Interviewer: The target is an anti-sigma factor antagonist from Actinokineospora.

Target sequence: MTEPDEPTTAVTEPAMVVPGLEVTARQASVDTVILLVTGEIDMLTAPSLDRSLAETADGGHRRVVVDLSGVTFLSSAGITILVQHTANAAARGVRLPIVASATAVLRPLELTGLNTELDLHGTVDEAVHDA

Starting binder: SKKEERKKKAKKVMKLLRELILAKAKNKPEEELKEVTNKTIDAAIDFLKDNKDPEVRKMIKKLKKLKNDPSDGTVDFLLDVADKIQEIFDEENQ

The two are predicted to dock like this:
């Protein structure tokens, strides 16, 4: 056996990839989707994050988890987008838990106190199971 | 005390920067964004004005150049300045 059979279980995951940022989605349950965000969120990449969040909102999920555990830089444009989408989701009765653990994400939020405007969690498990 | 006065000045910068980002997120009018931007810059300069570090003096020059400019680049620079202010404050308190 020189080549394993291809994994066939993940062919339907949508992705958004631009230089510096990748957003992938996976269905955690009927009502919950998880967006895994990796790379840098800056003025060049933040519009791609904005589009991913907007497209996912159209999907009718009651819970959209934004996993920032792979994010290495968070600009003001990124913070603005996260605050906007948190407010938009709340207005629609949708939960938008945000997973953040790295200093690159937490530090700018803490400096501004904007961590209080977001539904922050330390792990995906916490974000998925929060009532 | 002098320590409390410095803490208040540093907190003022952070508070104003928060107000600016919230105003942008809520699509507030351009005039409001310019006002908060200028207040944030003025507060940052007030904290930094007596610091003789060439890096800090360069930051002050750039802040003065960015007045009336609520662009994302200005807000990102203000985040950098806020981080530097916190570093300076922490060093002053050991």

Designer: Every structure and every effect on binding here is a computed prediction, not a measurement.

Interviewer: The first step changes binder L to Y at position 17, A to S at 25 and Q to E at 86. Does that sacrifice binding strength?

Designer: Yes, predicted strength drops, so we keep the start. In helix 1, Y17 meets target T112 as leucine did, and S25 keeps alanine's backbone hydrogen bond to target Q84. E86, in helix 4, moves against target L111. Polar groups beside greasy V83 and L111 on the target may be costly, but no edit is isolated.

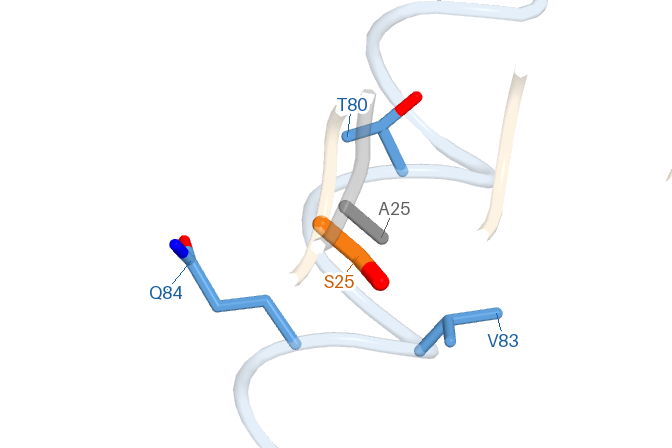
A to S at binder position 25 near target T80, V83 and Q84, with the old side chain gray, the new orange and target residues blue. In every panel, a dashed line is a polar contact in that particular model; the text goes by what most predictions agree on, which may be fewer bonds.

Interviewer: Comment on whether L to S at 22, D to N at 72 and D to N at 83 favor binding.

Designer: They are predicted neither to favor nor disfavor it, and aren't kept. S22 mostly lets go of target L114 and E117, while N72 stays on target M43. N83 replaces a salt bridge to target R107 with a hydrogen bond, so that charge pair seems dispensable.

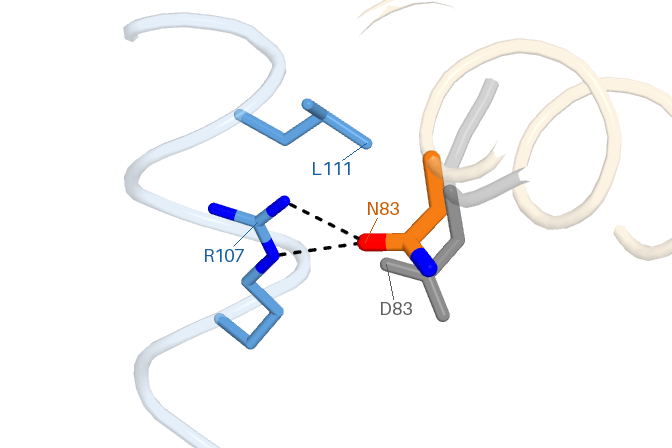
D to N at binder position 83, with target R107 and L111.

Interviewer: How does L to F at 22 with A to G at 25 stack up against the working design?

Designer: Far behind it in the prediction. The phenylalanine leaves target L114 and E117 for V83. Glycine loses alanine's contact with that valine and its backbone bond to target Q84, and its flexibility may also loosen helix 1.

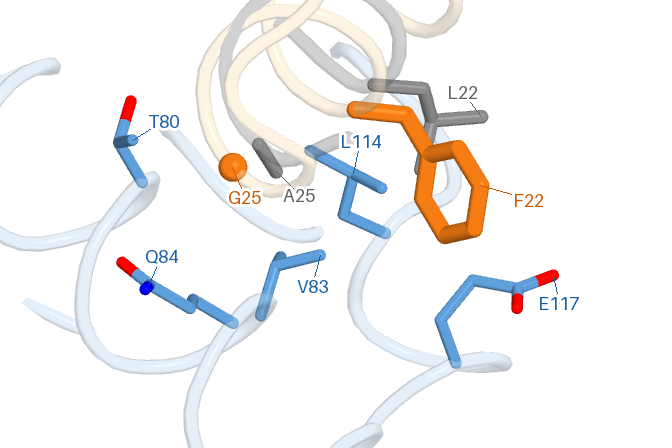
L to F at 22 and A to G at 25, with target V83, Q84, L114 and E117.

Interviewer: Is the variant with K to E at 24, V to I at 75 and L to I at 79 stronger or weaker?

Designer: Neither, it's predicted about on par, so the working design stands. Position 24 only grazes the target with either charge. In helix 4, both isoleucines still meet target S76, and the one at 79 retains target P108, as suits such conservative swaps.

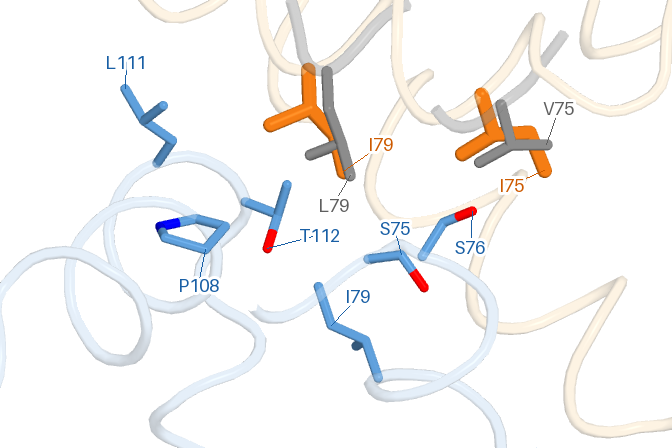
L to I at 79 and V to I at 75, near target S76 and P108.

Interviewer: Do A to L at 82 and E to D at 87 cost any strength?

Designer: No, predicted strength is preserved, though we don't adopt them. The longer L82 reaches target L111, but binder M14 moves from there to target T112, so one contact may simply replace another. D87 hardly reaches target R107.

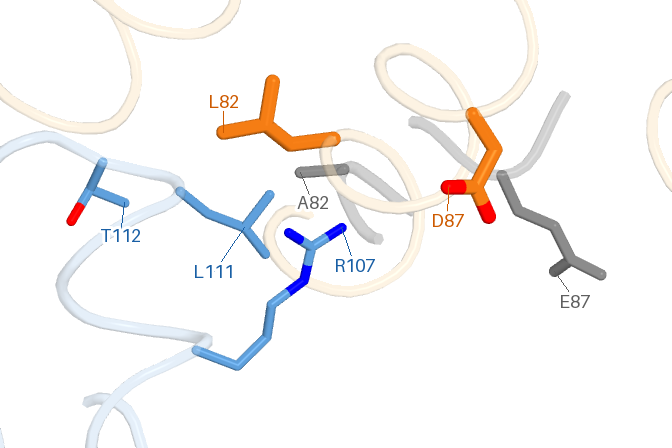
A to L at 82 and E to D at 87, with target R107, L111 and T112.

Interviewer: Do L to K at 22 and L to Y at 79 favor or disfavor binding?

Designer: They favor it in the prediction, and this becomes the working design. K22 keeps leucine's contacts with target L114 and E117 and adds a salt bridge to the glutamate. Y79 retains target S76 and P108, extends to target I79 and T112, and hydrogen-bonds to that threonine. Both pair a greasy body with a polar tip, which plausibly suits this mixed surface.

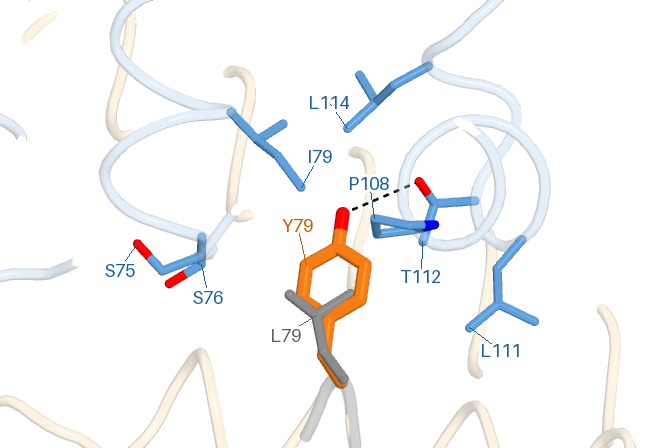
L to Y at binder position 79, among target S76, I79, P108 and T112.

Interviewer: Where does R to A at 18 with K to R at 24 stand?

Designer: Far behind the working design, as modelled. Binder R18 hydrogen-bonded to the backbone of target T112, which alanine's side chain cannot do. The binder shifts, losing its salt bridge from K22 and its backbone bond from A25. Since R24 remains peripheral, losing R18 is the likelier cause.

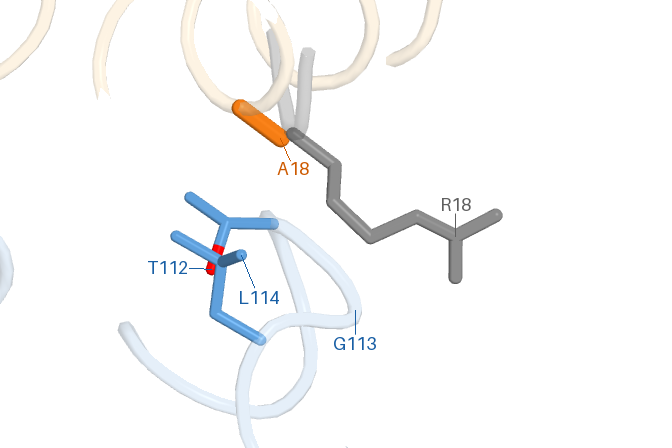
R to A at binder position 18, with target T112, G113 and L114.

Interviewer: Is the binder stronger or weaker with M to L at 14 and L to Q at 17?

Designer: Weaker, by prediction. L14 scarcely reaches target L111, where methionine rested. Q17 abandons target T112 for a hydrogen bond to target S76, and the binder repositions. That bond probably doesn't repay the lost nonpolar contact.

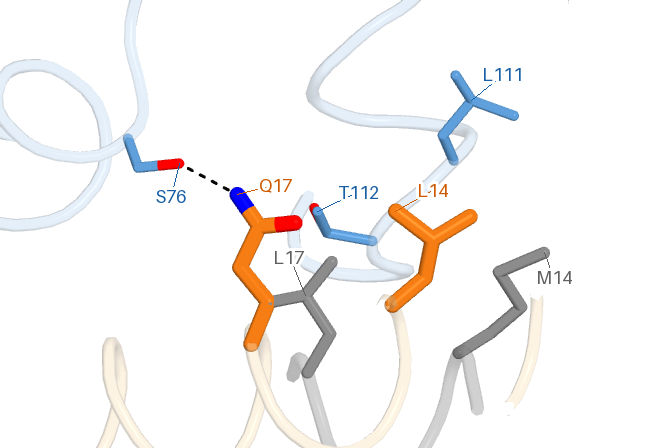
L to Q at 17 and M to L at 14, with target S76, L111 and T112.

Interviewer: Do V to I at 75 and Y to L at 79 sacrifice strength?

Designer: No, computed strength holds, and the working design keeps its tyrosine. I75 meets target S76 as valine did. Leucine at 79 touches only that serine, giving up the tyrosine's wider reach and hydrogen bond. So I can't credit the earlier gain to tyrosine alone.

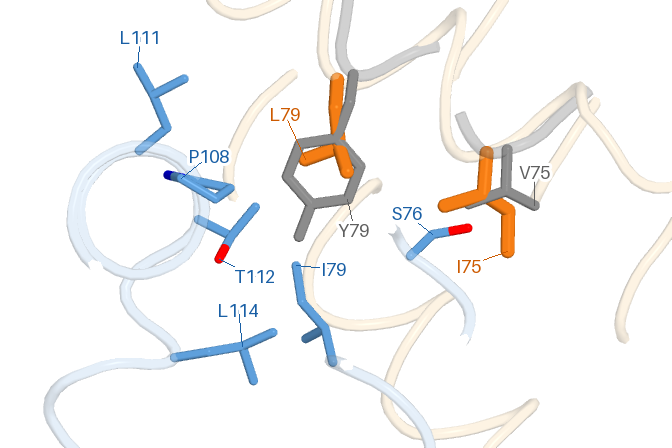
Y to L at 79 and V to I at 75, near target S76, I79, P108 and T112.

Interviewer: Comment on A to L at 25 with D to A at 72.

Designer: The pair is predicted to disfavor binding strongly. L25 adds contact with target T80 but loses the backbone bond to target Q84, while A72 largely releases target M43. Leucine may be too bulky for such a close approach. Serine, glycine and leucine at 25 have each appeared in setbacks, though always alongside other edits.

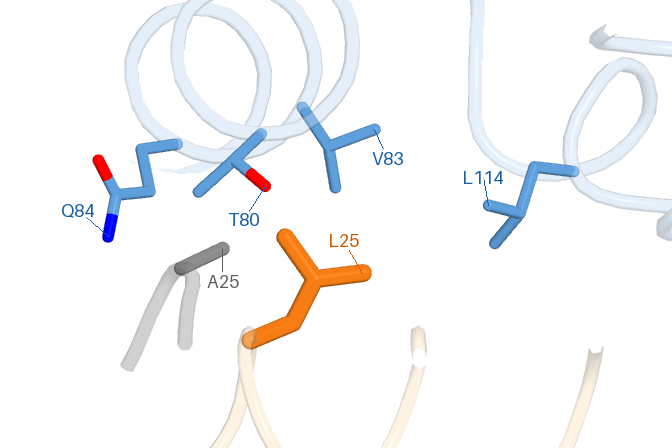
A to L at binder position 25, with target T80, V83 and Q84.

Interviewer: How does N to S at 27 with A to L at 82 compare?

Designer: It's predicted far behind, with no reliable placement on the target. Binder N27, in a loop, only brushed target Q84, and A82 lay against target L111. Leucine at 82 was tolerated earlier, so the serine or the changed surroundings may matter. The contacts don't settle it.

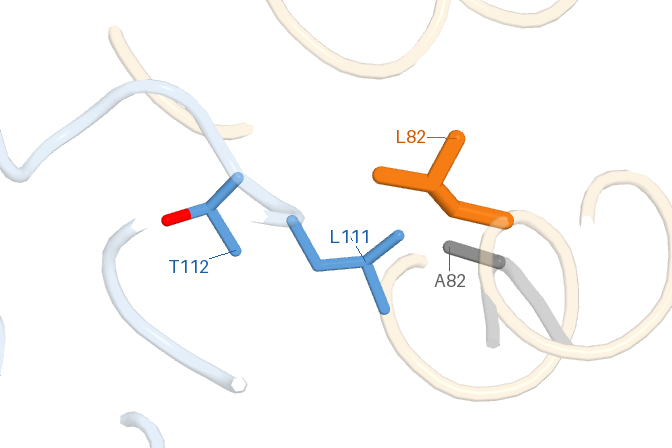
A to L at binder position 82, with target L111 and T112.

Interviewer: Do K to L at 22, L to K at 33 and Q to M at 86 make a stronger or weaker binder?

Designer: A stronger one in the prediction, and all three carry forward. L22 gives up the salt bridge but stays on target L114 and E117. K33, in helix 2, makes no lasting target contact. M86 covers target T112 as well as L111, which suits a flexible nonpolar chain. The binder also resettles, bringing its I21 onto target S76, I79 and T80. Better packing may explain the gain, though the edits share the credit.

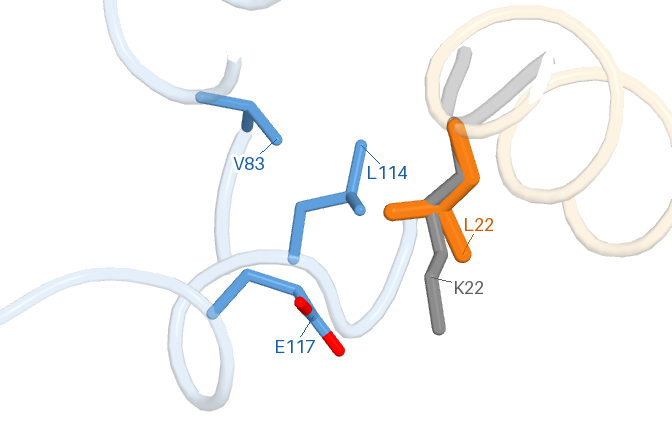
K to L at binder position 22, with target V83, L114 and E117.

Interviewer: Do I to S at 21 and D to L at 76 sacrifice strength?

Designer: Yes, predicted strength falls sharply, and no dependable bound arrangement emerges. Binder I21 sat among target S76, I79, T80 and L114, a space that small, polar serine would presumably fill poorly. Binder D76 rested on target M43, and its replacement could contribute too.

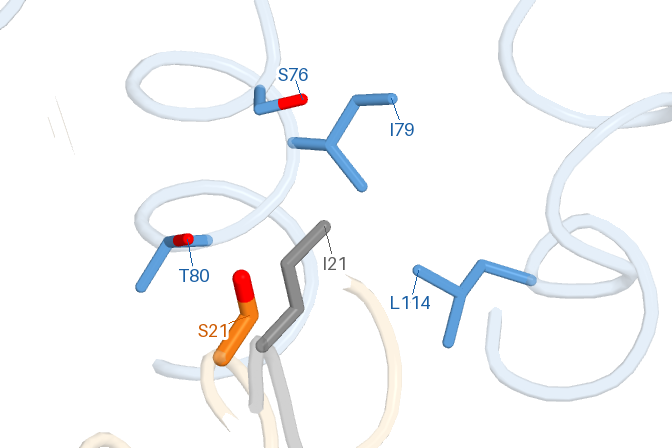
I to S at 21, laid onto the earlier pose, with target S76, I79, T80 and L114.

Interviewer: Do K to E at 24, K to E at 26 and D to S at 80 help or hinder binding?

Designer: Neither, by prediction, so they aren't kept. E26 loses lysine's salt bridge to target E117, E24 stays marginal, and S80 drops a faint contact with target M43. These edge positions appear forgiving, perhaps because water competes for exposed charges.

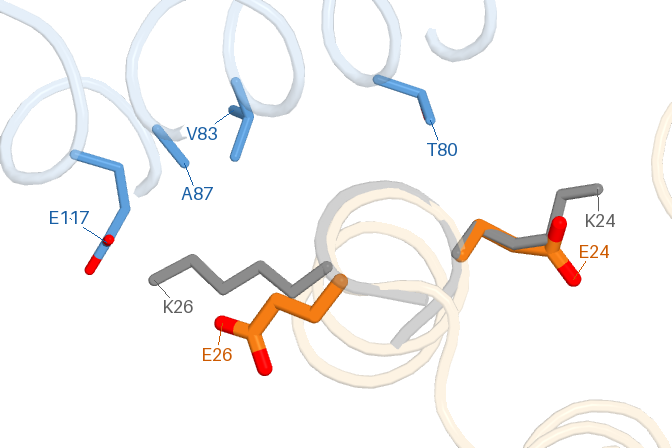
K to E at both 24 and 26, with target T80, V83 and E117.

Interviewer: How does D to K at 83 with M to R at 86 stack up?

Designer: Far behind in the modelling. In the working design, binder D83 hydrogen-bonds to both the backbone and side chain of target S76. Lysine loses those bonds, R86 keeps target L111 but loses T112, and the binder shifts. Added positive charge near target R107 may also be unwelcome.

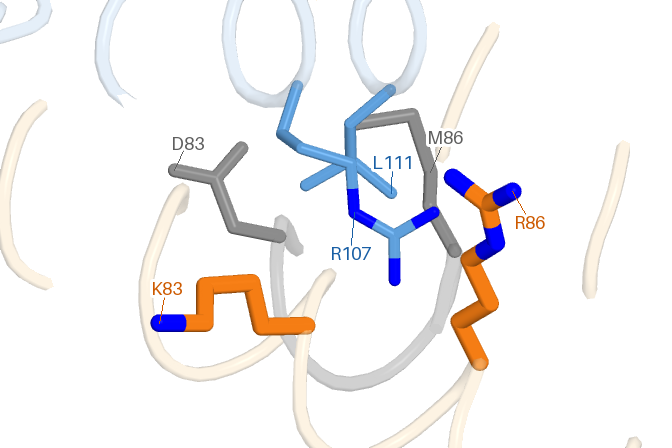
M to R at 86 and D to K at 83, with the old binder laid onto the new pose beside target R107 and L111.

Interviewer: Is L to R at 17 with R to K at 18 stronger or weaker?

Designer: Much weaker as predicted, without a trustworthy pose. Binder L17 lay on target T112, while R18 bonded to the backbone of target G113 and paired with E117. Lysine keeps the charge but lacks arginine's broad hydrogen-bonding head, and R17 puts charge into a packing site. Either could be responsible.

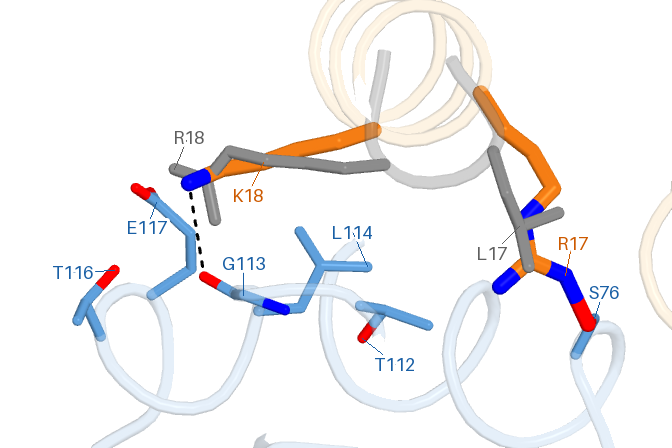
R to K at 18 and L to R at 17, with target T112, G113 and E117.

Interviewer: Do D to W at 83 and F to W at 89 cost strength?

Designer: Yes, the predicted loss is large. W83 lies against target R107, P108 and L111 but forfeits the bonds to target S76. W89 loses phenylalanine's contact with that leucine. The binder moves, pulling its I21 off target S76 and I79, so the bulk probably disrupts the fit.

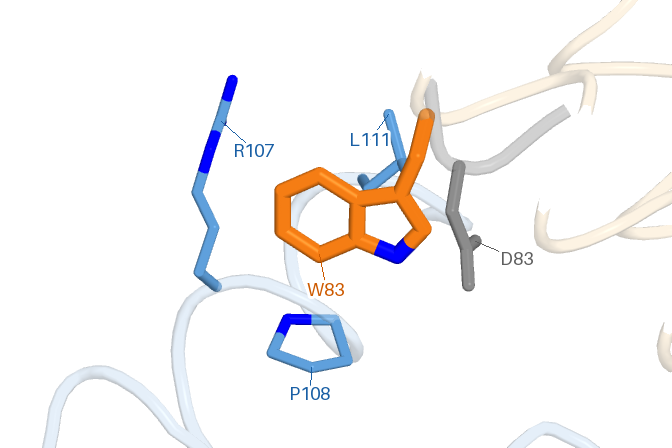
D to W at 83, with the old binder laid onto the new pose beside target R107, P108 and L111.

Interviewer: Which design is best overall?

Designer: The working design, with L to K at 33, L to Y at 79 and Q to M at 86. It has a confidently modelled interface and is predicted to bind better than the start.

Final binder: SKKEERKKKAKKVMKLLRELILAKAKNKPEEEKKEVTNKTIDAAIDFLKDNKDPEVRKMIKKLKKLKNDPSDGTVDFLYDVADKIMEIFDEENQ

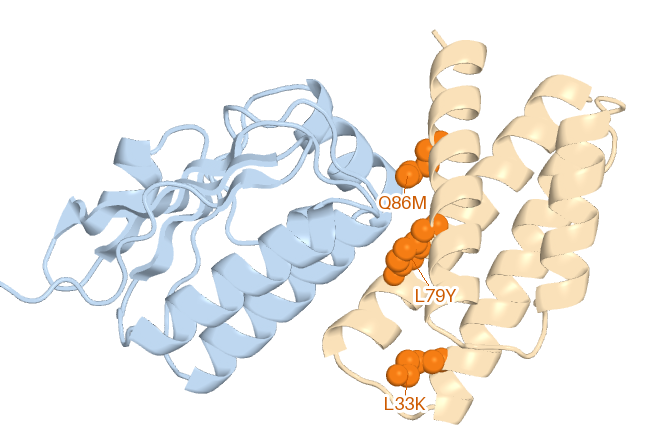
The final complex, with the target pale blue, the binder pale orange and side chains differing from the start as orange spheres.

Interviewer: What does this target want from a binder?

Designer: The predictions favor nonpolar packing from helices 1 and 4, with a few well-placed polar groups. Binder M14, L17, M86 and F89 cover target L111 and T112. Binder I21 fills the space by target I79 and L114, and a small A25 fits against target V83 and Q84.

For polar contacts, they favor binder R18 reaching target G113 and E117, and binder D83 bonding to target S76. Binder Y79 now hydrogen-bonds to target T80, though leucine was tolerated there earlier. Positions 24, 26 and 80 look flexible.

Since the edits came in groups, the cautions are inferences: avoid replacing R18, making 17 or 21 polar, changing the size of 25, or putting bulk or positive charge at 83.